Nanobody variants against an anti-sigma factor antagonist

Target, an anti-sigma factor antagonist from Alphaproteobacteria: MDIERLEIDGVSVAAPVGRVDSNTARELETVLVPLFDEAKAIAVDFERLTYISSAGLRVVLIAAKLSKAKNVPLALSGLSQPVREVFQISGFAKLFAIHDNRAQAVAALAKS

Starting nanobody, numbered sequentially along the chain: EVQLVESGGGLVQAGGSLRLSCAASGFISFINFVDWYRQAPGKQRVVVASIDSGGITDYSNSVKGRFTISRDNAKNTVYLQMNSLKPEDTAVYYCAAVAQPSPGSPSEDYWGQGTQVTVSS

Here is the predicted structure of the unmutated complex.
């Protein structure tokens, strides 16, 4: 799995590409978890994500818990319709600041 | 408080089979996903199988074709059928669920205590 990484306006951005499933979820976790010890704010951009399994949602839940525990703001962006539906039935939509695109997520995080 | 309880672990010869069960001990309004993880000695815990509320399954490459996850909604129980076991499958197996504890609440993460599976050559 490819994960694009960049920094915009002091915000660390991680953008996974393709599928997060039982075979790739650990790769996403290995990128995201250390950011909570390094970054001022984190944006995860799902624009190029085509699928997320329960293993992937668990990584996102871990990130939400770390955001709260370490007081590092976290936002999501770019949920496709299929991924949005998974977030809705899982109750995850209530846990996150979710934006339409990467630029909006970064702008919101940079203002705080 | 909801707890998950695994059972069915044990010692088995290579090529053998085991069936693990995972049951919830309390009230849960909706279970989004249930996963089986394993942790070999000195290794990180990794997911091997998952099943969502609609019955869609996902497997790691290391177990695909040998392990089958299934769900009995009436009993709120999830199973892991493990066939063609290999010594490399030796690990503590954990069930984990992402579920809403009450209607309209955010999903939460629940873990069992683990059950040992040992595969001898």
């Amino acid at each position: 799995m490819d994960i694009e990484r960049l920094e915009i306006d002091g915000v660390s951005v991680a953008a996974p590409v393709g599928r997060v499933d039982s075979n790739t979820a650990r790769e996403l976790e290995t990128v995201l978890v250390p950011l909570f010890d390094e970054a001022k704010a984190i944006a995860v951009d799902f624009e190029r994500l085509t699928y997320i399994s329960s293993a992937g949602l668990r990584v996102v839940l871990i990130a939400a818990k770390l955001s709260k525990a370490k007081n590092v703001p976290l936002a999501l962006s770019g949920l496709s319709q299929p991924v949005r539906e998974v977030f809705q039935i899982s109750g995850f939509a209530k846990l996150f600041a979710i934006h339409d695109n990467r630029a909006q997520a970064v702008a919101a995080l940079a203002k705080s | 408080e909801v707890q998950l309880v695994e059972s069915g672990g044990g010692l088995v010869q290579a090529g053998g089979s085991l069936r693990l069960s995972c049951a919830a001990s309390g009230f849960i309004s909706f279970i989004n996903f249930v996963d089986w993880y394993r942790q070999a000695p000195g290794k990180q815990r990794v997911v091997v199988a998952s099943i969502d509320s609609g019955g869609i399954t996902d497997y790691s490459n290391s177990v695909k074709g040998r392990f089958t996850i299934s769900r009995d909604n009436a009993k709120n129980t999830v199973y892991l059928q493990m066939n063609s076991l290999k010594p490399e499958d030796t690990a503590v197996y954990y069930c984990a669920a992402v579920a809403q504890p009450s209607p309209g609440s955010p999903s939460e993460d629940y873990w069992g205590q683990g059950t040992q599976v040992t595969v001898s050559s």

All structures and binding outcomes here were predicted, and none was measured.

1. The first variant changed the nanobody's F to N at position 33 (CDR1) and S to L at position 50 (CDR2). It was predicted to bind more weakly than its parent, the starting design. F33 had rested against target S54 and L57, while S50 had only grazed target S22 and S54. No reliable pose emerged, so losing the aromatic packing was only a possible cause.

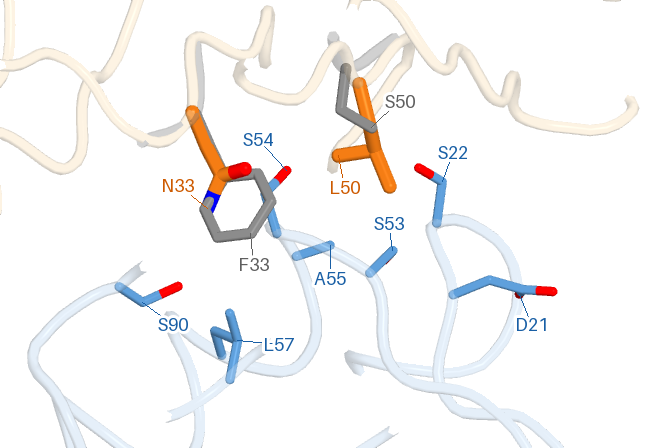
N33 and L50 on the parent's pose near target S22, S54 and L57, with old side chains gray, new ones orange and target residues blue. In every panel, a dashed line is a polar contact in that particular model; a bond that most other predictions lack is treated as absent in the text.

2. Three CDR3 replacements, A to Q at position 97, G to V at 104 and S to T at 107, were together expected to hurt. In the parent, A97 brushed target R58, the G104 backbone hydrogen-bonded to target K94, and S107 bonded to the backbone of target S90. The larger side chains may have fitted poorly, but the variant could not be placed with confidence.

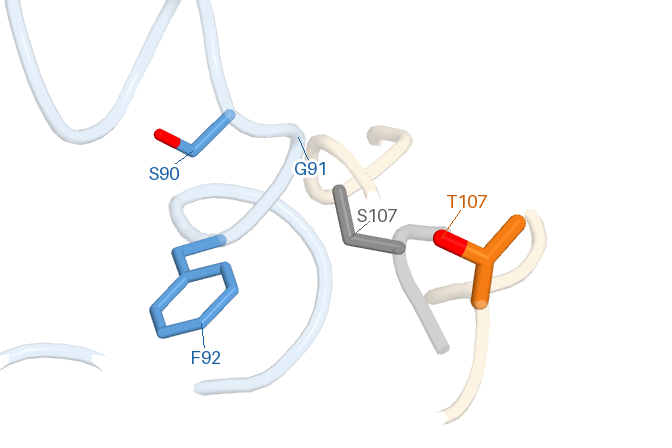
S to T at position 107 on the parent's pose, beside target S90, G91 and F92.

3. F to H at position 33 with S to T at 50 was expected to reduce affinity. Histidine keeps a ring but is more polar than phenylalanine, and may have suited target L57 less well. The pose was uncertain, and threonine's share was not separable.

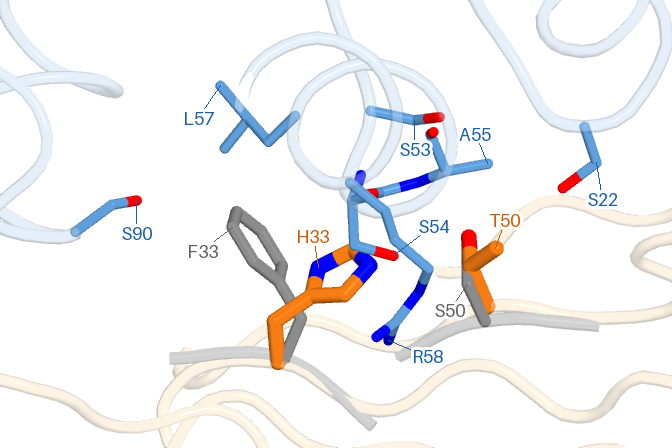
H33 and T50 overlaid on the parent's pose near target S22, S54 and L57.

4. With D to N at position 58 (CDR2) and D to W at 109 (CDR3), the nanobody was predicted to bind more weakly. Its D58 had hydrogen-bonded to target S22, despite lying near the like-charged target D21. D109 had formed a salt bridge with target R58 and touched target L61. Losing that bridge or adding bulk may have outweighed any relief of repulsion, though there was no dependable pose to check.

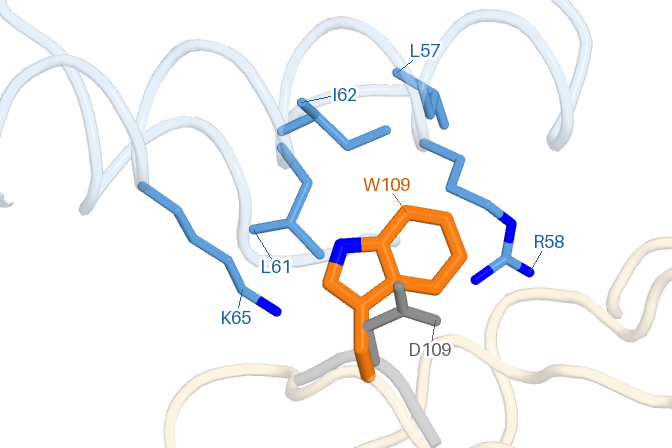
D to W at position 109 on the parent's pose, near target R58, L61 and K65.

5. N to I at position 32 (CDR1) and Q to R at 100 (CDR3) were expected to enhance affinity, and this variant became the parent. I32 gave up asparagine's hydrogen bond to the backbone of target I89 and packed against target I89 and S90. R100 bonded to that backbone instead, where Q100 had made no lasting contact. The pair apparently added nonpolar packing while keeping the backbone satisfied, although framework V47 lost contact with target A55.

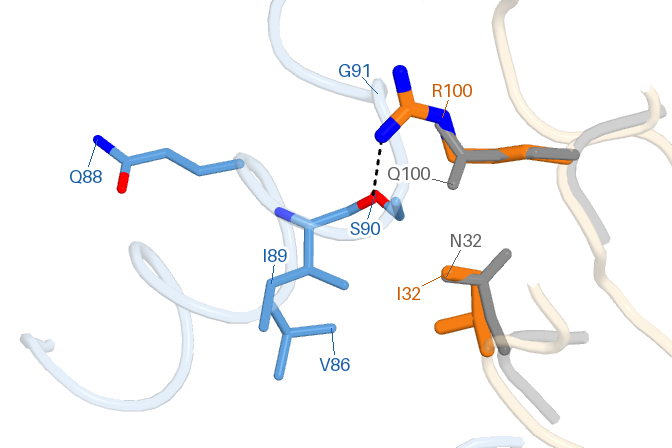
Replacements I32 and R100 beside target I89 and S90.

6. Changing I to L at position 32 and R to F at 100 was expected to hurt badly. Phenylalanine's side chain cannot donate arginine's hydrogen bond to target I89, a plausible cause, but the complex was too uncertain to read.

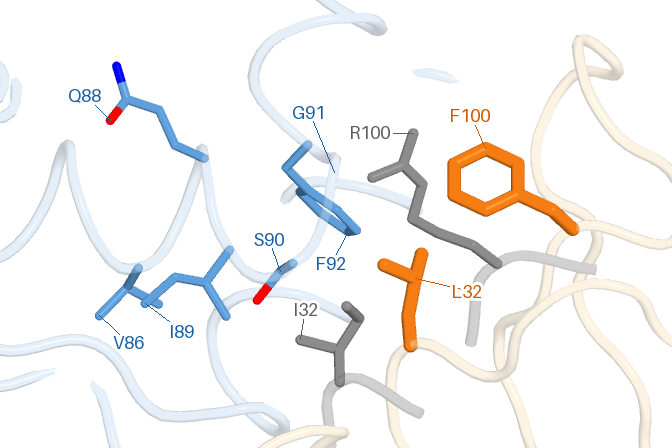
Replacements L32 and F100 near target I89, S90 and F92.

7. This variant combined F to I at position 33, G to I at 104 and D to Q at 109, and was predicted to bind far more weakly. It removed both the ring lying against target S54 and L57 and the charge paired with target R58. No trustworthy pose showed what the new residues did.

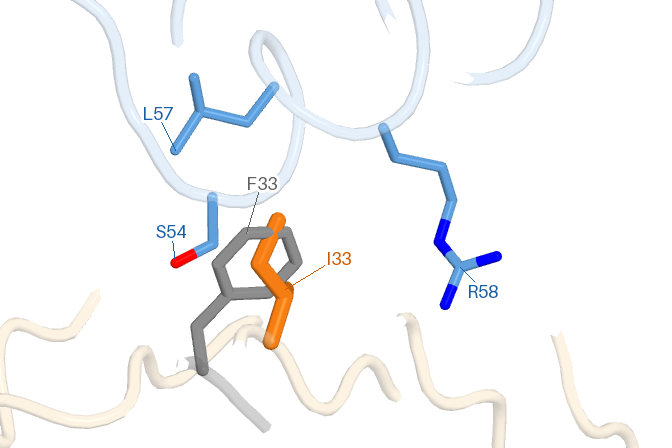
F to I at position 33, with target S54, L57 and R58.

8. R to L at position 100 plus P to W at 106 (CDR3) was expected to reduce affinity sharply. Leucine could not supply the side-chain bond to target I89, and tryptophan displaced a compact, loop-stiffening proline that had lain against target L95. Either could have mattered, since the binding mode was unresolved.

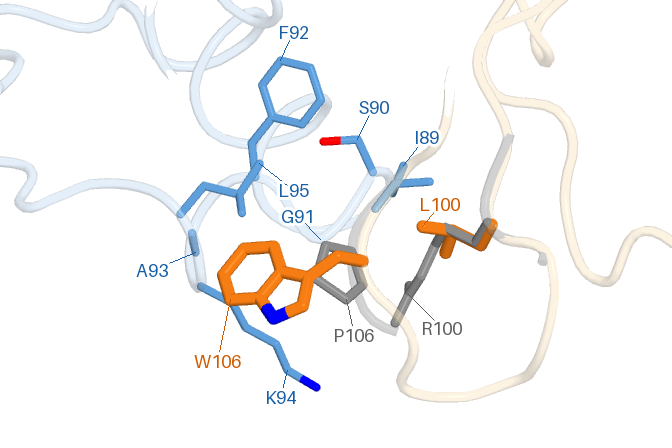
L100 and W106 on the parent's pose near target I89, G91 and L95.

9. In CDR3, S to V at position 105 and S to A at 107 were expected to help, and both were kept. S107 had hydrogen-bonded to the backbone of target S90. A107 made that link through its own backbone and nestled against target S90 and F92, suggesting that the hydroxyl was dispensable. Position 105 went from no steady contact to skimming target S90, and V47 regained target A55.

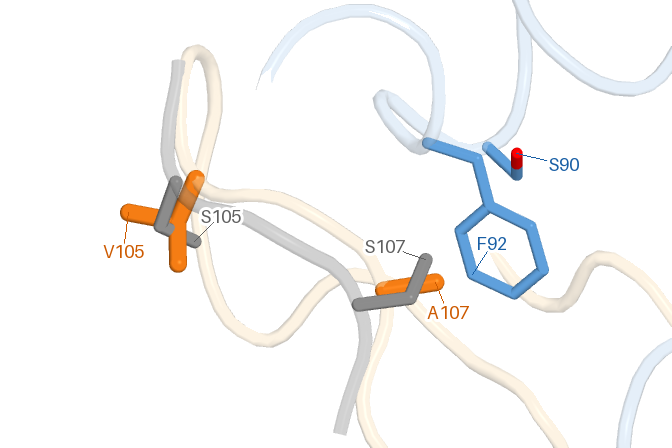
Replacements V105 and A107 with target S90 and F92.

10. G to D at position 104 and D to E at 109 left predicted affinity about unchanged, so the parent stayed. The longer E109 kept the contacts with target R58 and L61 and added a salt bridge to target K65, while position 104 still only brushed target K94. Nanobody Y59 gained a backbone bond to target N23, but W111 lost its packing against target R58. The gains and losses may have cancelled.

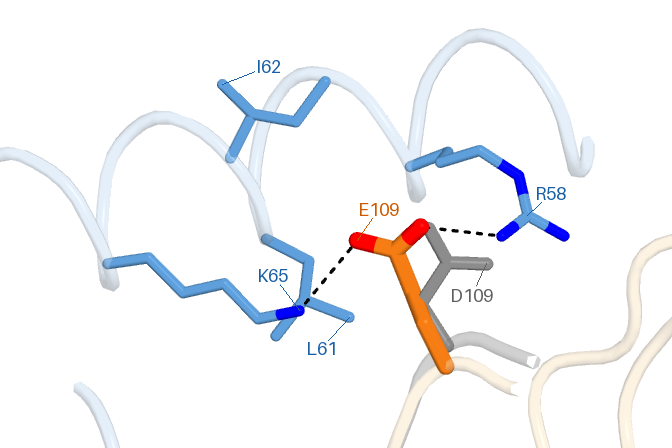
D to E at position 109, with target R58, L61 and K65.

11. A variant with I to L at position 32 and R to W at 100 was predicted to bind more weakly. L32 touched target S90 and F92 instead of I89 and S90, and W100 lay against target G91 without arginine's bond to I89. Among other shifts, nanobody F30 left target I89 and A107 lost its backbone bond to target S90. New nonpolar contacts seemingly did not repay the lost hydrogen bonds.

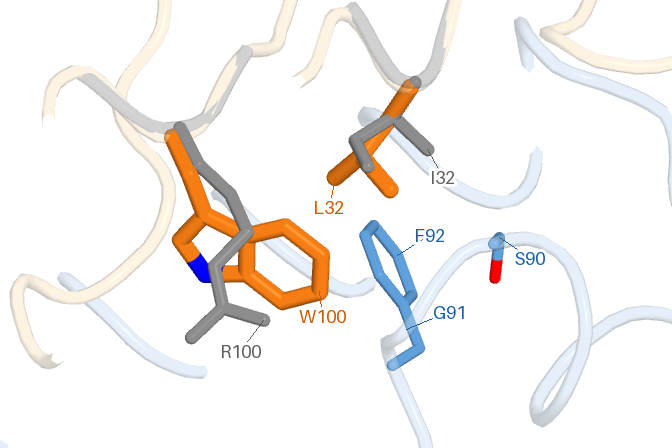
L32 and W100 near target S90, G91 and F92, with the parent overlaid on the variant's pose.

12. V to L at position 98 (CDR3) and G to E at 104 were expected to enhance affinity and were carried forward. Valine had touched target F92, and the longer leucine also reached target L57, perhaps filling that hydrophobic patch better. E104 bonded to target K94 through its backbone, with no salt bridge. At target R58, the nanobody gained a bond from the A97 backbone but lost the Y37 bond and W111 packing.

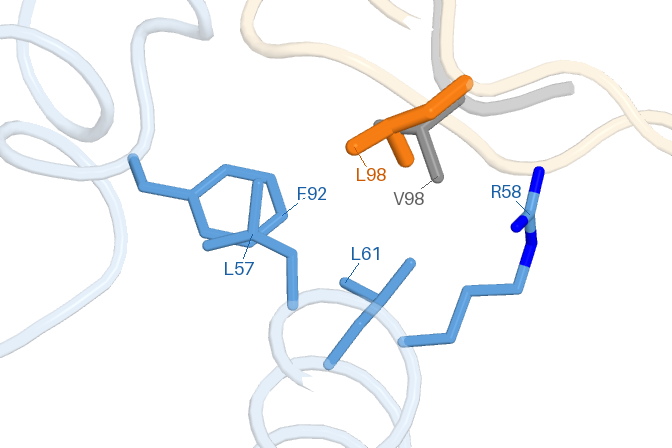
V to L at position 98 among target L57, R58, L61 and F92.

13. F to R at position 30 (CDR1) with D to S at 109 was expected to hurt. F30 had leaned on target I89, whereas R30 found no steady partner. In this parent, D109 packed against target R58 and paired with target K65, but S109 only grazed target R58 and L61. Nanobody Y37 and S50 gained hydrogen bonds, apparently too little to compensate, while A97 lost its bond to target R58.

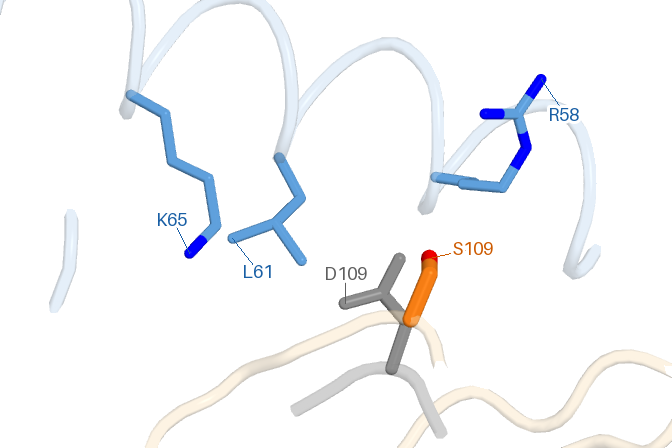
D to S at position 109 near target R58, L61 and K65.

14. Combining S to Y at position 29 (CDR1), I to L at 32 and D to S at 109 gave a variant predicted to bind more tightly, which became the parent. This time S109 hydrogen-bonded to target R58, as did framework Y37, possibly offsetting the lost bridge to target K65. L32 touched target S90 but no longer I89, and Y29 had no stable contact. Both L32 and S109 had appeared in losing variants, so their context seemed to matter.

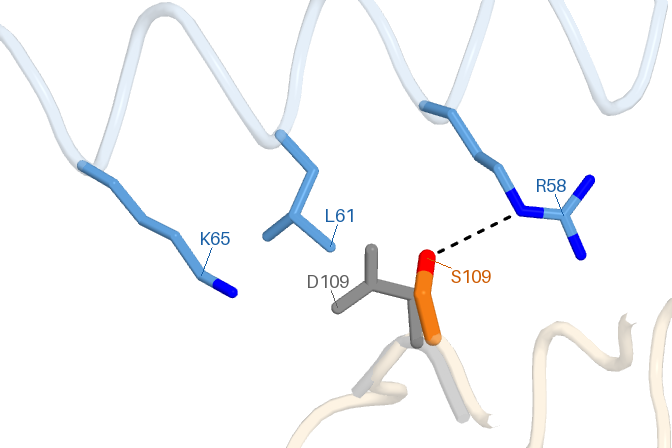
D to S at position 109, with target R58, L61 and K65.

15. F to R at position 30 and V to M at 34, both in CDR1, were expected to help and were retained. R30 lay against target I89 as phenylalanine had, and neither residue at 34 steadily touched the target. The contacts did not explain the gain.

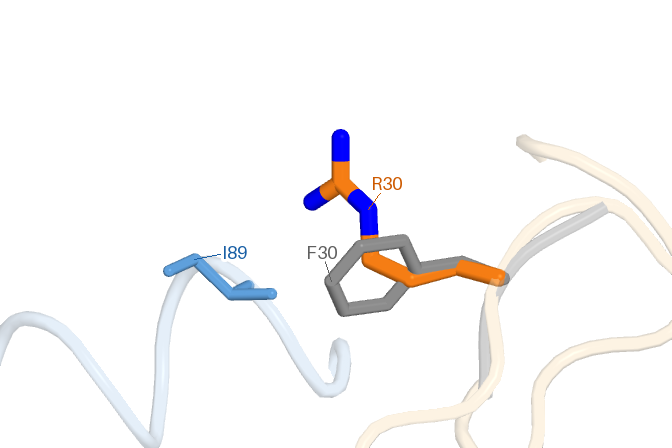
F to R at position 30 beside target I89.

16. L to Q at position 32 and R to L at 100 were expected to reduce affinity greatly. The parent's L32 covered target I89 and S90, whereas the polar Q32 scarcely reached I89. L100 still touched target S90 but lost the backbone bond to I89, and nanobody R30 also came away. A loosened hold around target I89 was the likely cause.

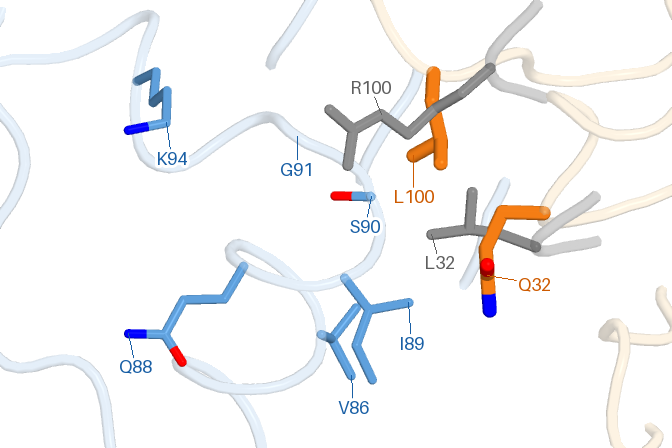
Replacements Q32 and L100 near target I89, S90 and K94.

17. With R to V at position 30, L to V at 98 and E to V at 108 (CDR3), the nanobody was predicted to bind far more weakly. V30 lost target I89, V98 lost target L57 and only skimmed its neighbours, and V108 gave up a salt bridge to target K65. Framework Q44 also stopped packing against target R26. Lost reach and charge probably contributed, though no replacement was isolated.

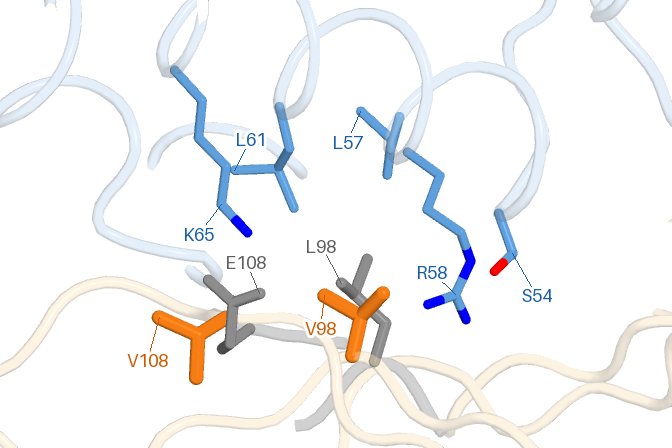
Replacements V98 and V108 near target L57, R58, L61 and K65.

Variant 15 was the best overall, predicted to bind far more tightly than the start: EVQLVESGGGLVQAGGSLRLSCAASGFIYRILFMDWYRQAPGKQRVVVASIDSGGITDYSNSVKGRFTISRDNAKNTVYLQMNSLKPEDTAVYYCAALARPSPEVPAESYWGQGTQVTVSS

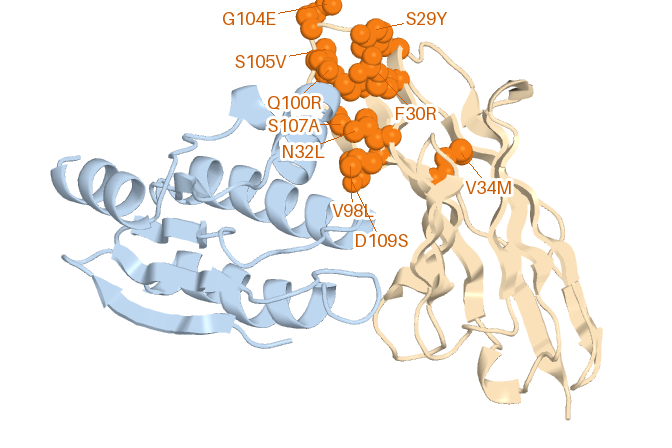
The final complex, with the target pale blue, the nanobody pale orange and side chains that differ from the start as orange spheres.

The predictions favored a close hold on target I89 and S90, with isoleucine or leucine at nanobody position 32, alanine at 107, and arginine at 100 bonding to the target backbone. Either phenylalanine or arginine at 30 could cover target I89. They also favored hydrophobic F33 and L98 against target L57, and P106 against target G91 and L95.

The basic target residues R58 and K65 drew acidic or polar partners: D35, Y37 and S109 for R58, and E108 for K65. On the other flank, nanobody Q44, V47, D58, Y59 and N61 engaged target S22, N23 and R26, though only D58 was varied.

The predictions argued against hydrophobic replacements for R100, polar residues at 32, giving up F33, and shortening L98 while removing the charge at 108. Every variant carried several replacements, so these preferences remain inferences from combinations.